# Substitutions in a minibinder against a DUF5659 domain-containing protein

The target was a DUF5659 domain-containing protein from Candidatus Woesebacteria, or possibly one domain of it.

Target sequence: MEKQTELFKTSDIKSSAYLLTEGISIVKIIKSDPQKVHFCFPNTPEVKNLLQRYWTNRASANPRLLFDNFDYLKGLIHRDYEI

Starting minibinder sequence: SPPNIDFDALTFEEVEEIFEELLKEYGDPEVKKVLDFIKKADPDDEAMLFVFQEQAKDLEEELAAR

The predicted pose of the binder on its target:
Amino acid sequence: MEKQTELFKTSDIKSSAYLLTEGISIVKIIKSDPQKVHFCFPNTPEVKNLLQRYWTNRASANPRLLFDNFDYLKGLIHRDYEI
Amino acid sequence: SPPNIDFDALTFEEVEEIFEELLKEYGDPEVKKVLDFIKKADPDDEAMLFVFQEQAKDLEEELAAR
């Protein structure tokens, strides 16, 4: 039987911002490739359901929070380069 | 369980193969669009893989019903 990983990584900033807006926390950020940053989320049914809603255009979110989370994620990428 | 496609276990390569077969079988322009997107996607993006797996499942059902 196929074993599920504990984490769900993605390089997509927009869907990651949506997950943050729905209250899902980032578990870690992977920067092993300077051109590609991966955000890791819990690999749970809740995260999967939110991703399905986002990609099928059924998601609903407060637009101010969504944009703030998008800006936050872009800021995390830039700050890690300064550290 | 029966030896059916376990969409949740498919790799990017296996999902791409499914979309190629769907394109050959049905010639659907929406299948072509998704296939082109799969080919450009980050192969390490597990969330996008999940999304493509779900799209493969949905499209297989939709096209078979036509």

Every structure and every effect on binding described here came from computation, not from measurement.

## Phe50Val

Binder Phe50, in helix 3, lay against the target's Phe8, Lys48, Leu51 and Gln52. With valine in its place, the modelled interface deteriorated sharply, and the starting design was kept. The mutant could not be placed reliably on the target. Valine was probably too short to cover a patch that spanned both a target strand and a target helix.

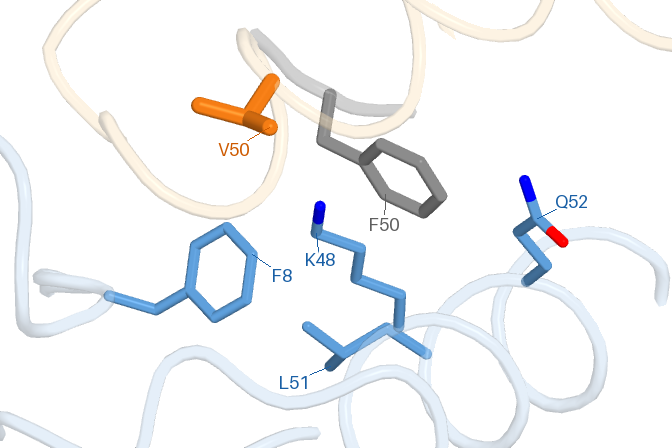
Phe50Val, with the old side chain in gray, the new one in orange, and target Phe8, Lys48, Leu51 and Gln52 in blue. Each close-up shows one of several predicted models, with close polar atoms joined by dashes; the text follows the consensus of the predictions, so the two can differ.

## Val51Ile

Isoleucine replaced binder Val51, a helix 3 residue that touched target Trp55. The result was a predicted gain, and this mutant became the best design so far. Ile51 still met Trp55 and also reached target Leu51 and Gln52, while binder Phe37, in helix 2, came into contact with Trp55. The extra carbon plausibly filled spare room along the target helix while preserving valine's branched shape.

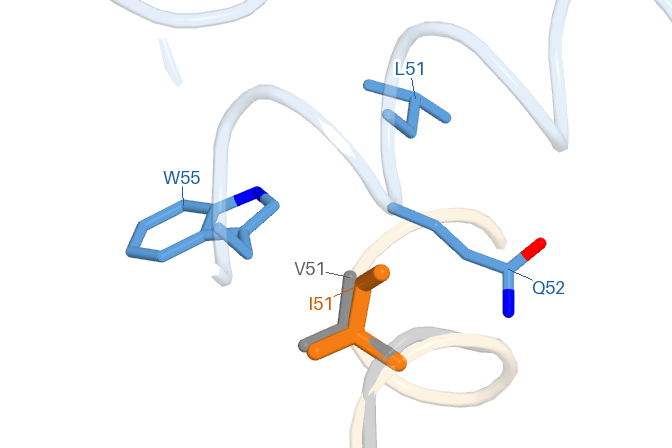
Val51Ile beside target Leu51, Gln52 and Trp55.

## Asp45Ala and Glu54Arg

This mutant combined Asp45Ala, in the binder loop before helix 3, with Glu54Arg, in the helix itself. Asp45 had rested on target Thr10, hydrogen-bonding to it and to the backbone of Ser11. Glu54 had hydrogen-bonded to target Gln52.

The pair was far inferior by the score and was dropped. No dependable binding arrangement emerged. Alanine's side chain could accept no hydrogen bonds, and arginine reversed a charge, so either might have been responsible.

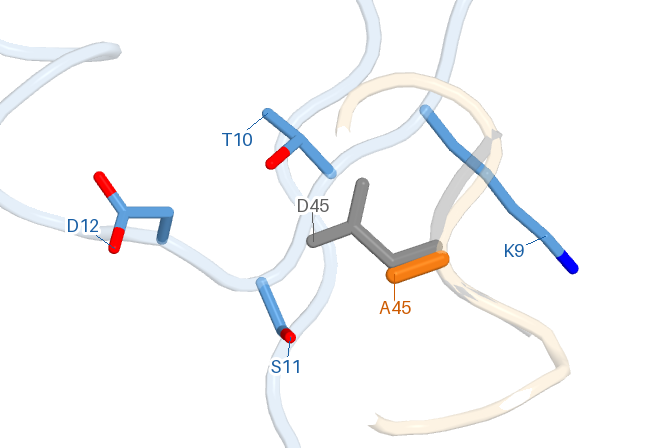
Asp45Ala laid onto the earlier design's pose, near target Lys9, Thr10, Ser11 and Asp12.

## Asp42Arg and Asp45Leu

In the same binder loop, Asp42 became arginine and Asp45 became leucine. Asp42 had lain against target Lys36, forming a salt bridge with it, and had hydrogen-bonded to Ser11 and His38. Asp45 had engaged target Thr10 and the Ser11 backbone.

A large predicted loss followed, so both aspartates stayed. The model left the binder's position uncertain. Arginine probably put a positive charge beside target Lys36, and leucine's side chain offered no hydrogen-bond acceptor, but these effects could not be separated.

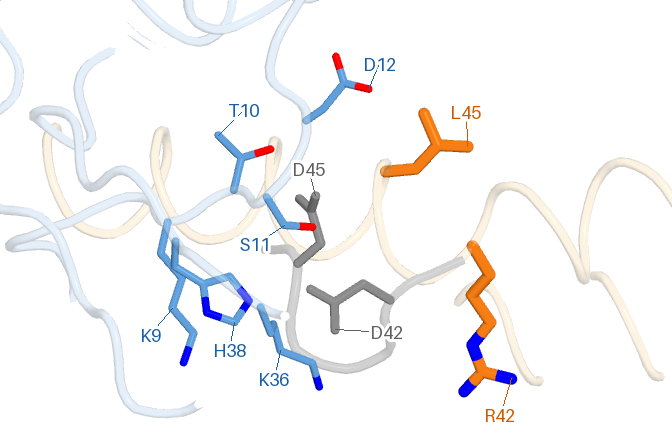
Asp42Arg and Asp45Leu superimposed on the earlier design's pose, with target residues including Thr10, Ser11, Lys36 and His38.

## Ile51Phe

Binder Ile51, which sat against target Leu51, Gln52 and Trp55, was changed to phenylalanine. The modelled interface deteriorated greatly relative to the best design so far, and isoleucine was retained. No trustworthy complex was obtained. Taken with the valine result, this suggested a space of limited size, with room for one more carbon but not for a rigid aromatic ring.

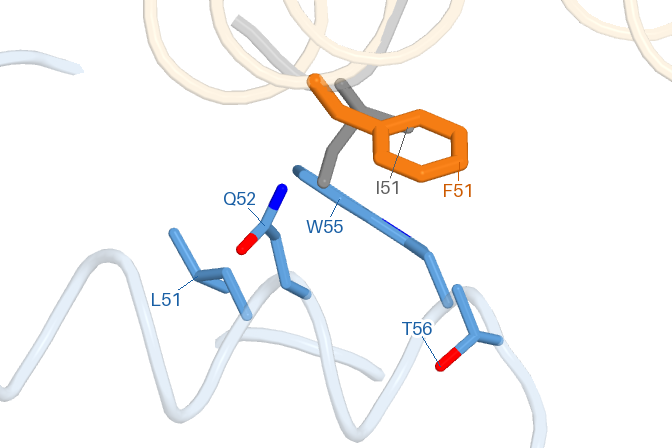
Ile51Phe with target Leu51, Gln52, Trp55 and Thr56.

## Asp45Gln

Glutamine was substituted for binder Asp45, the loop residue hydrogen-bonded to target Thr10 and the Ser11 backbone. By the score the mutant was much inferior, and it was set aside. Its placement on the target was unresolved. Glutamine can also form hydrogen bonds, so polarity alone seemed insufficient. The site probably depended on aspartate's short reach, its negative charge, or both.

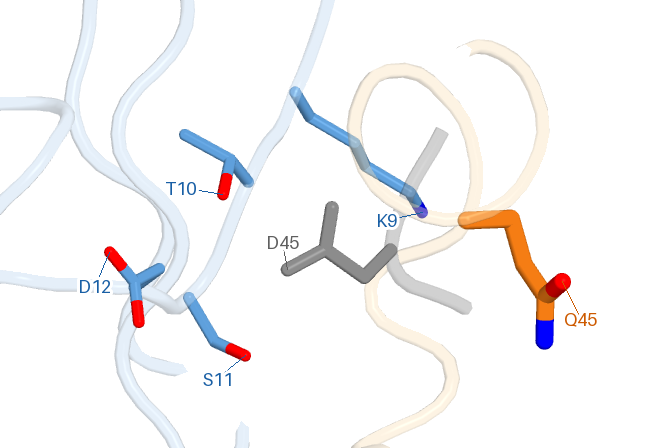
Asp45Gln overlaid on the earlier design's pose, beside target Lys9, Thr10, Ser11 and Asp12.

## Phe50Asn and Ile51Met

Neighbors in binder helix 3 were changed together, Phe50 to asparagine and Ile51 to methionine. Phe50 had covered target Phe8, Lys48 and Gln52, and Ile51 had met target Leu51, Gln52 and Trp55.

The predicted loss was large, and neither substitution was carried forward. There was no reliable model of the bound state. Trading the ring for a small polar amide likely removed hydrophobic packing, while the effect of the more flexible methionine alone remained unknown.

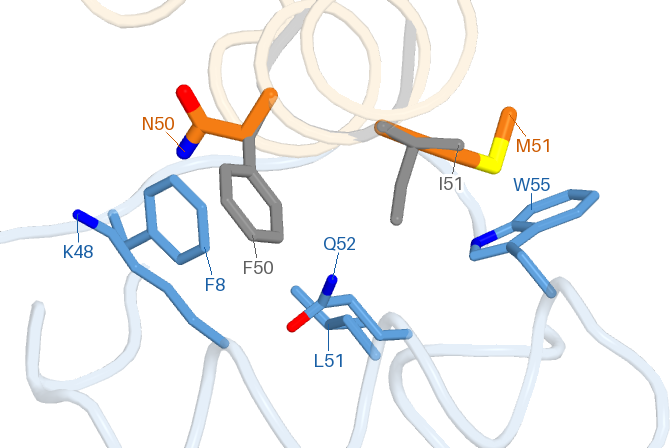
Phe50Asn and Ile51Met laid onto the earlier design's pose, with target Phe8, Lys48, Leu51, Gln52 and Trp55.

## Asp42Gly and Glu46Ile

Glycine replaced binder Asp42, the partner of target Ser11, Lys36 and His38, and isoleucine replaced binder Glu46, at the start of helix 3. Glu46 had touched target Phe8 and Lys9 and hydrogen-bonded to the Lys9 backbone, including through its own main chain.

The modelled interface deteriorated severely, leaving the best design so far in place. The mutant had no well-defined docking position. Losing the Asp42 salt bridge and hydrogen bonds could explain this, although a looser loop or a branched side chain crowding the backbone pairing might also have contributed.

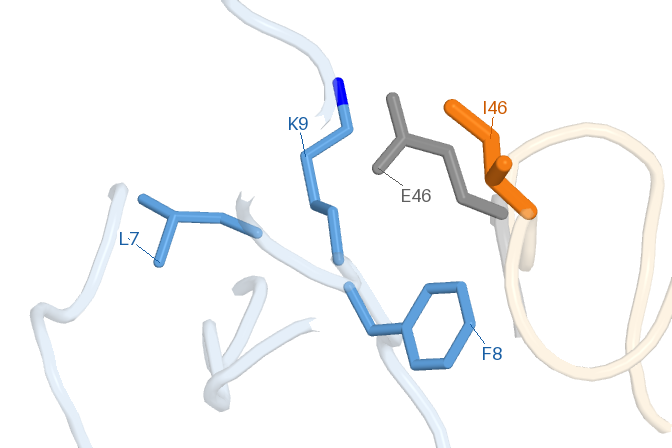
Glu46Ile next to target Leu7, Phe8 and Lys9.

## Ala47Ser

Binder Ala47, in helix 3, touched target Phe8 and shared a main-chain hydrogen bond with Lys9. Changing it to serine brought a large predicted loss, and alanine was kept. The complex could not be modelled with confidence. Serine could in principle make the same backbone bond, so the likely cause was its hydroxyl, which may have lacked room or a polar partner so close to the target strand.

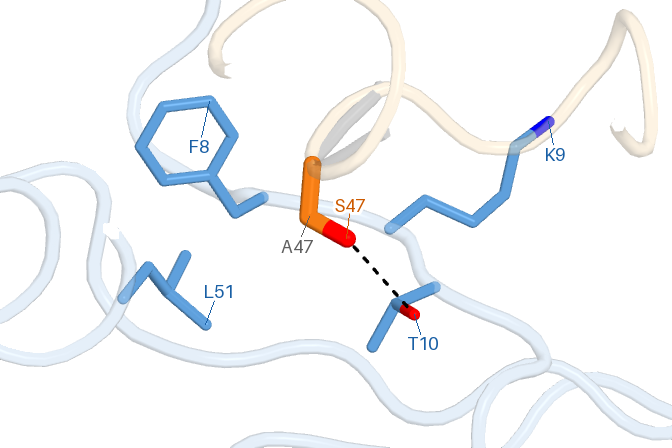
Ala47Ser among target Phe8, Lys9, Thr10 and Leu51.

## Phe50Asp

Aspartate took the place of binder Phe50, whose ring lay on target Phe8, Lys48 and Gln52. This mutant proved far inferior by the score and was discarded. No credible bound structure was found. Any attraction to target Lys48 apparently could not offset losing the ring and placing a charge beside Phe8. As with valine and asparagine, the result pointed to a need for a large nonpolar surface.

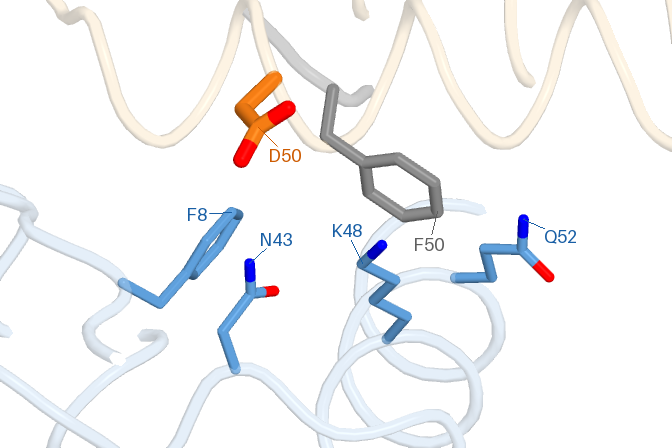
Phe50Asp with target Phe8, Asn43, Lys48 and Gln52.

## Phe37Trp and Ala56Gly

Binder Phe37, which leaned on target Trp55 from helix 2, became tryptophan. Binder Ala56, in helix 3 and without lasting target contact, became glycine.

The modelled interface improved, and both substitutions joined Val51Ile in the best design so far. Trp37 kept the contact with target Trp55, and Gly56 still made no consistent contact. Broader aromatic packing by the indole was the likelier explanation, though neither substitution was tested alone.

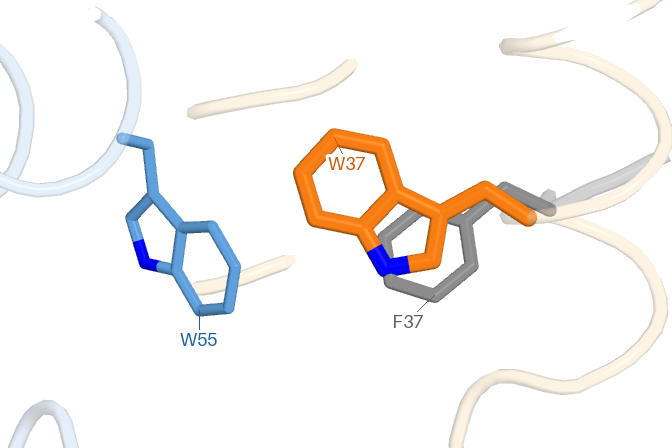
Phe37Trp beside target Trp55.

## Glu46Pro

Proline was introduced at binder Glu46, which touched target Phe8 and Lys9 and bonded to the Lys9 backbone. The outcome was a steep predicted loss, and the substitution was rejected. Where the mutant would sit remained unclear. Proline lacks an amide hydrogen and restricts backbone angles, so it probably disrupted the main-chain pairing with the target strand.

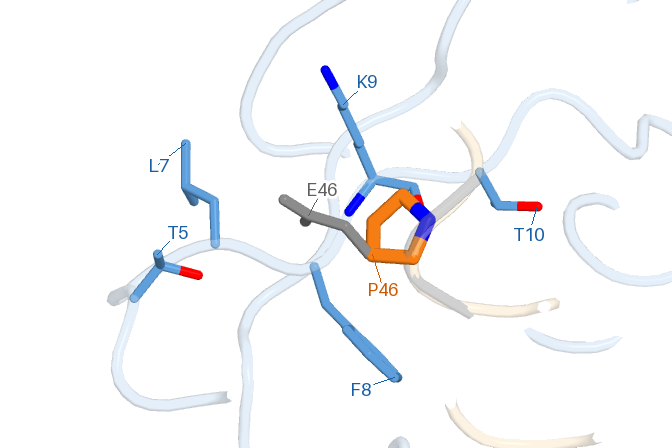
Glu46Pro superimposed on the earlier design's pose, with target Thr5, Leu7, Phe8, Lys9 and Thr10.

## Glu46Phe and Gln55Phe

Phenylalanine replaced both Glu46 and Gln55 in binder helix 3. Glu46 had contacted target Phe8 and Lys9, whereas Gln55 had only grazed target Trp55.

By the score the mutant was about level with the best design so far, and it was not adopted. Phe46 kept the main-chain bond and packing with target Lys9, but lost the Phe8 contact and glutamate's additional bond to the Lys9 backbone. Binder Phe55 settled against target Trp55. A loss at one site may have cancelled a gain at the other, or both may have mattered little.

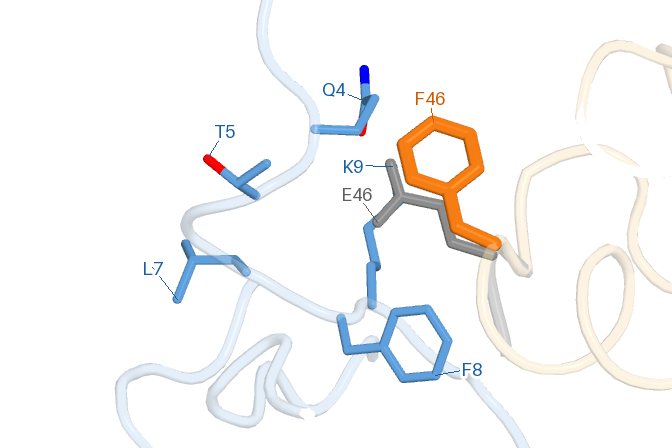
Glu46Phe alongside target Gln4, Thr5, Leu7, Phe8 and Lys9.

## Glu13Lys

Binder Glu13, in helix 1, had no persistent contact with the target and was changed to lysine. The modelled interface was essentially unchanged, and glutamate stayed. Lys13 did not engage the target either, so the charge reversal was presumably too remote to matter.

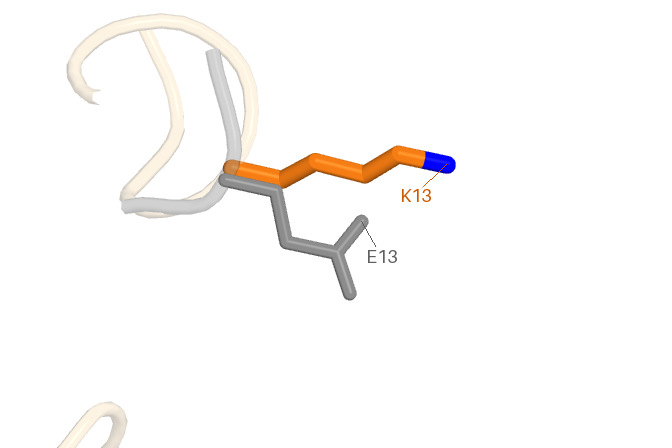
Glu13Lys, with no target residue near enough to be drawn.

## Ile18Val and Met48Leu

Valine replaced binder Ile18, a helix 1 residue with no regular target contact. Leucine replaced binder Met48, which rested on target Trp55 from helix 3.

This mutant was superior by the score and became the best design so far. Leu48 also rested on Trp55, and Val18 remained outside the interface, so the contacts alone did not explain the gain. The less flexible leucine may have fitted the indole better, but an effect of Val18 on the binder's own packing could not be excluded.

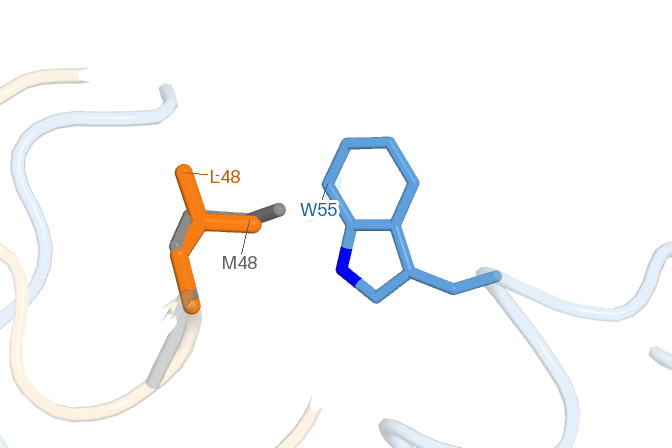
Met48Leu next to target Trp55.

## Glu46Trp

Binder Glu46, which now lay against target Lys9 and still hydrogen-bonded to its backbone, was changed to tryptophan. The modelled interface deteriorated heavily, and glutamate was retained. The prediction gave no convincing binding mode. Phenylalanine had been tolerated here, albeit alongside Gln55Phe in an earlier design, so the bulkier indole seemed a likelier cause than the lost charge alone.

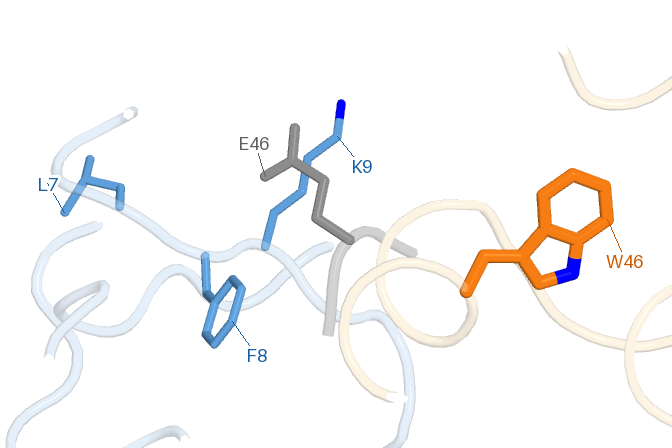
Glu46Trp overlaid on the earlier design's pose, near target Leu7, Phe8 and Lys9.

## The design with Ile18Val, Phe37Trp, Met48Leu, Val51Ile and Ala56Gly

The best design overall carried these five substitutions. It was far superior to the starting design by the score, and its interface was predicted with confidence.

Final sequence: SPPNIDFDALTFEEVEEVFEELLKEYGDPEVKKVLDWIKKADPDDEALLFIFQEQGKDLEEELAAR

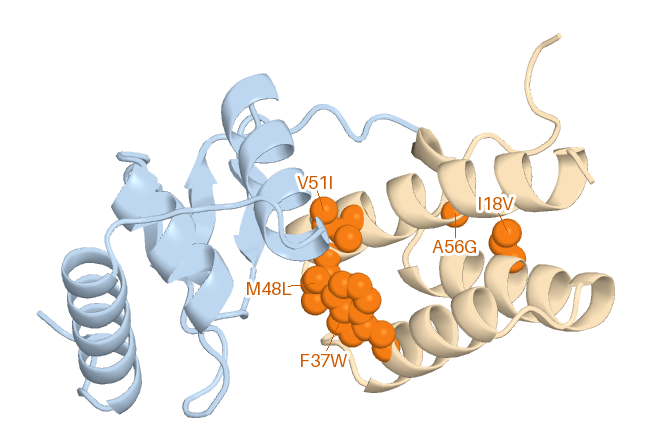
The whole final complex, with the target in pale blue, the binder in pale orange, and side chains that differ from the start as orange spheres.

## What the predictions favored

The predictions favored a hydrophobic cluster around target Trp55, made of binder Trp37, Leu48 and Ile51. Of these, only Ile51 was shown to help by itself, and a medium-sized branched side chain suited that position better than valine or phenylalanine. Beside it, binder position 50 did best with its aromatic ring against target Phe8, Lys48 and Gln52. Every mutant with a smaller residue there, whether nonpolar, polar or charged, showed a large predicted loss.

On the polar side, the predictions favored the original residues: binder Asp42 for target Ser11, Lys36 and His38, and binder Asp45 for target Thr10 and the Ser11 backbone. The evidence for Asp42 came from its contacts and from paired substitutions only. Binder Glu46 and Ala47 supplied main-chain pairing with target Lys9, with some apparent latitude in the side chain at 46. The predictions thus favored keeping both short acidic side chains in the loop, while avoiding proline or tryptophan at binder position 46 and even a small hydroxyl at 47.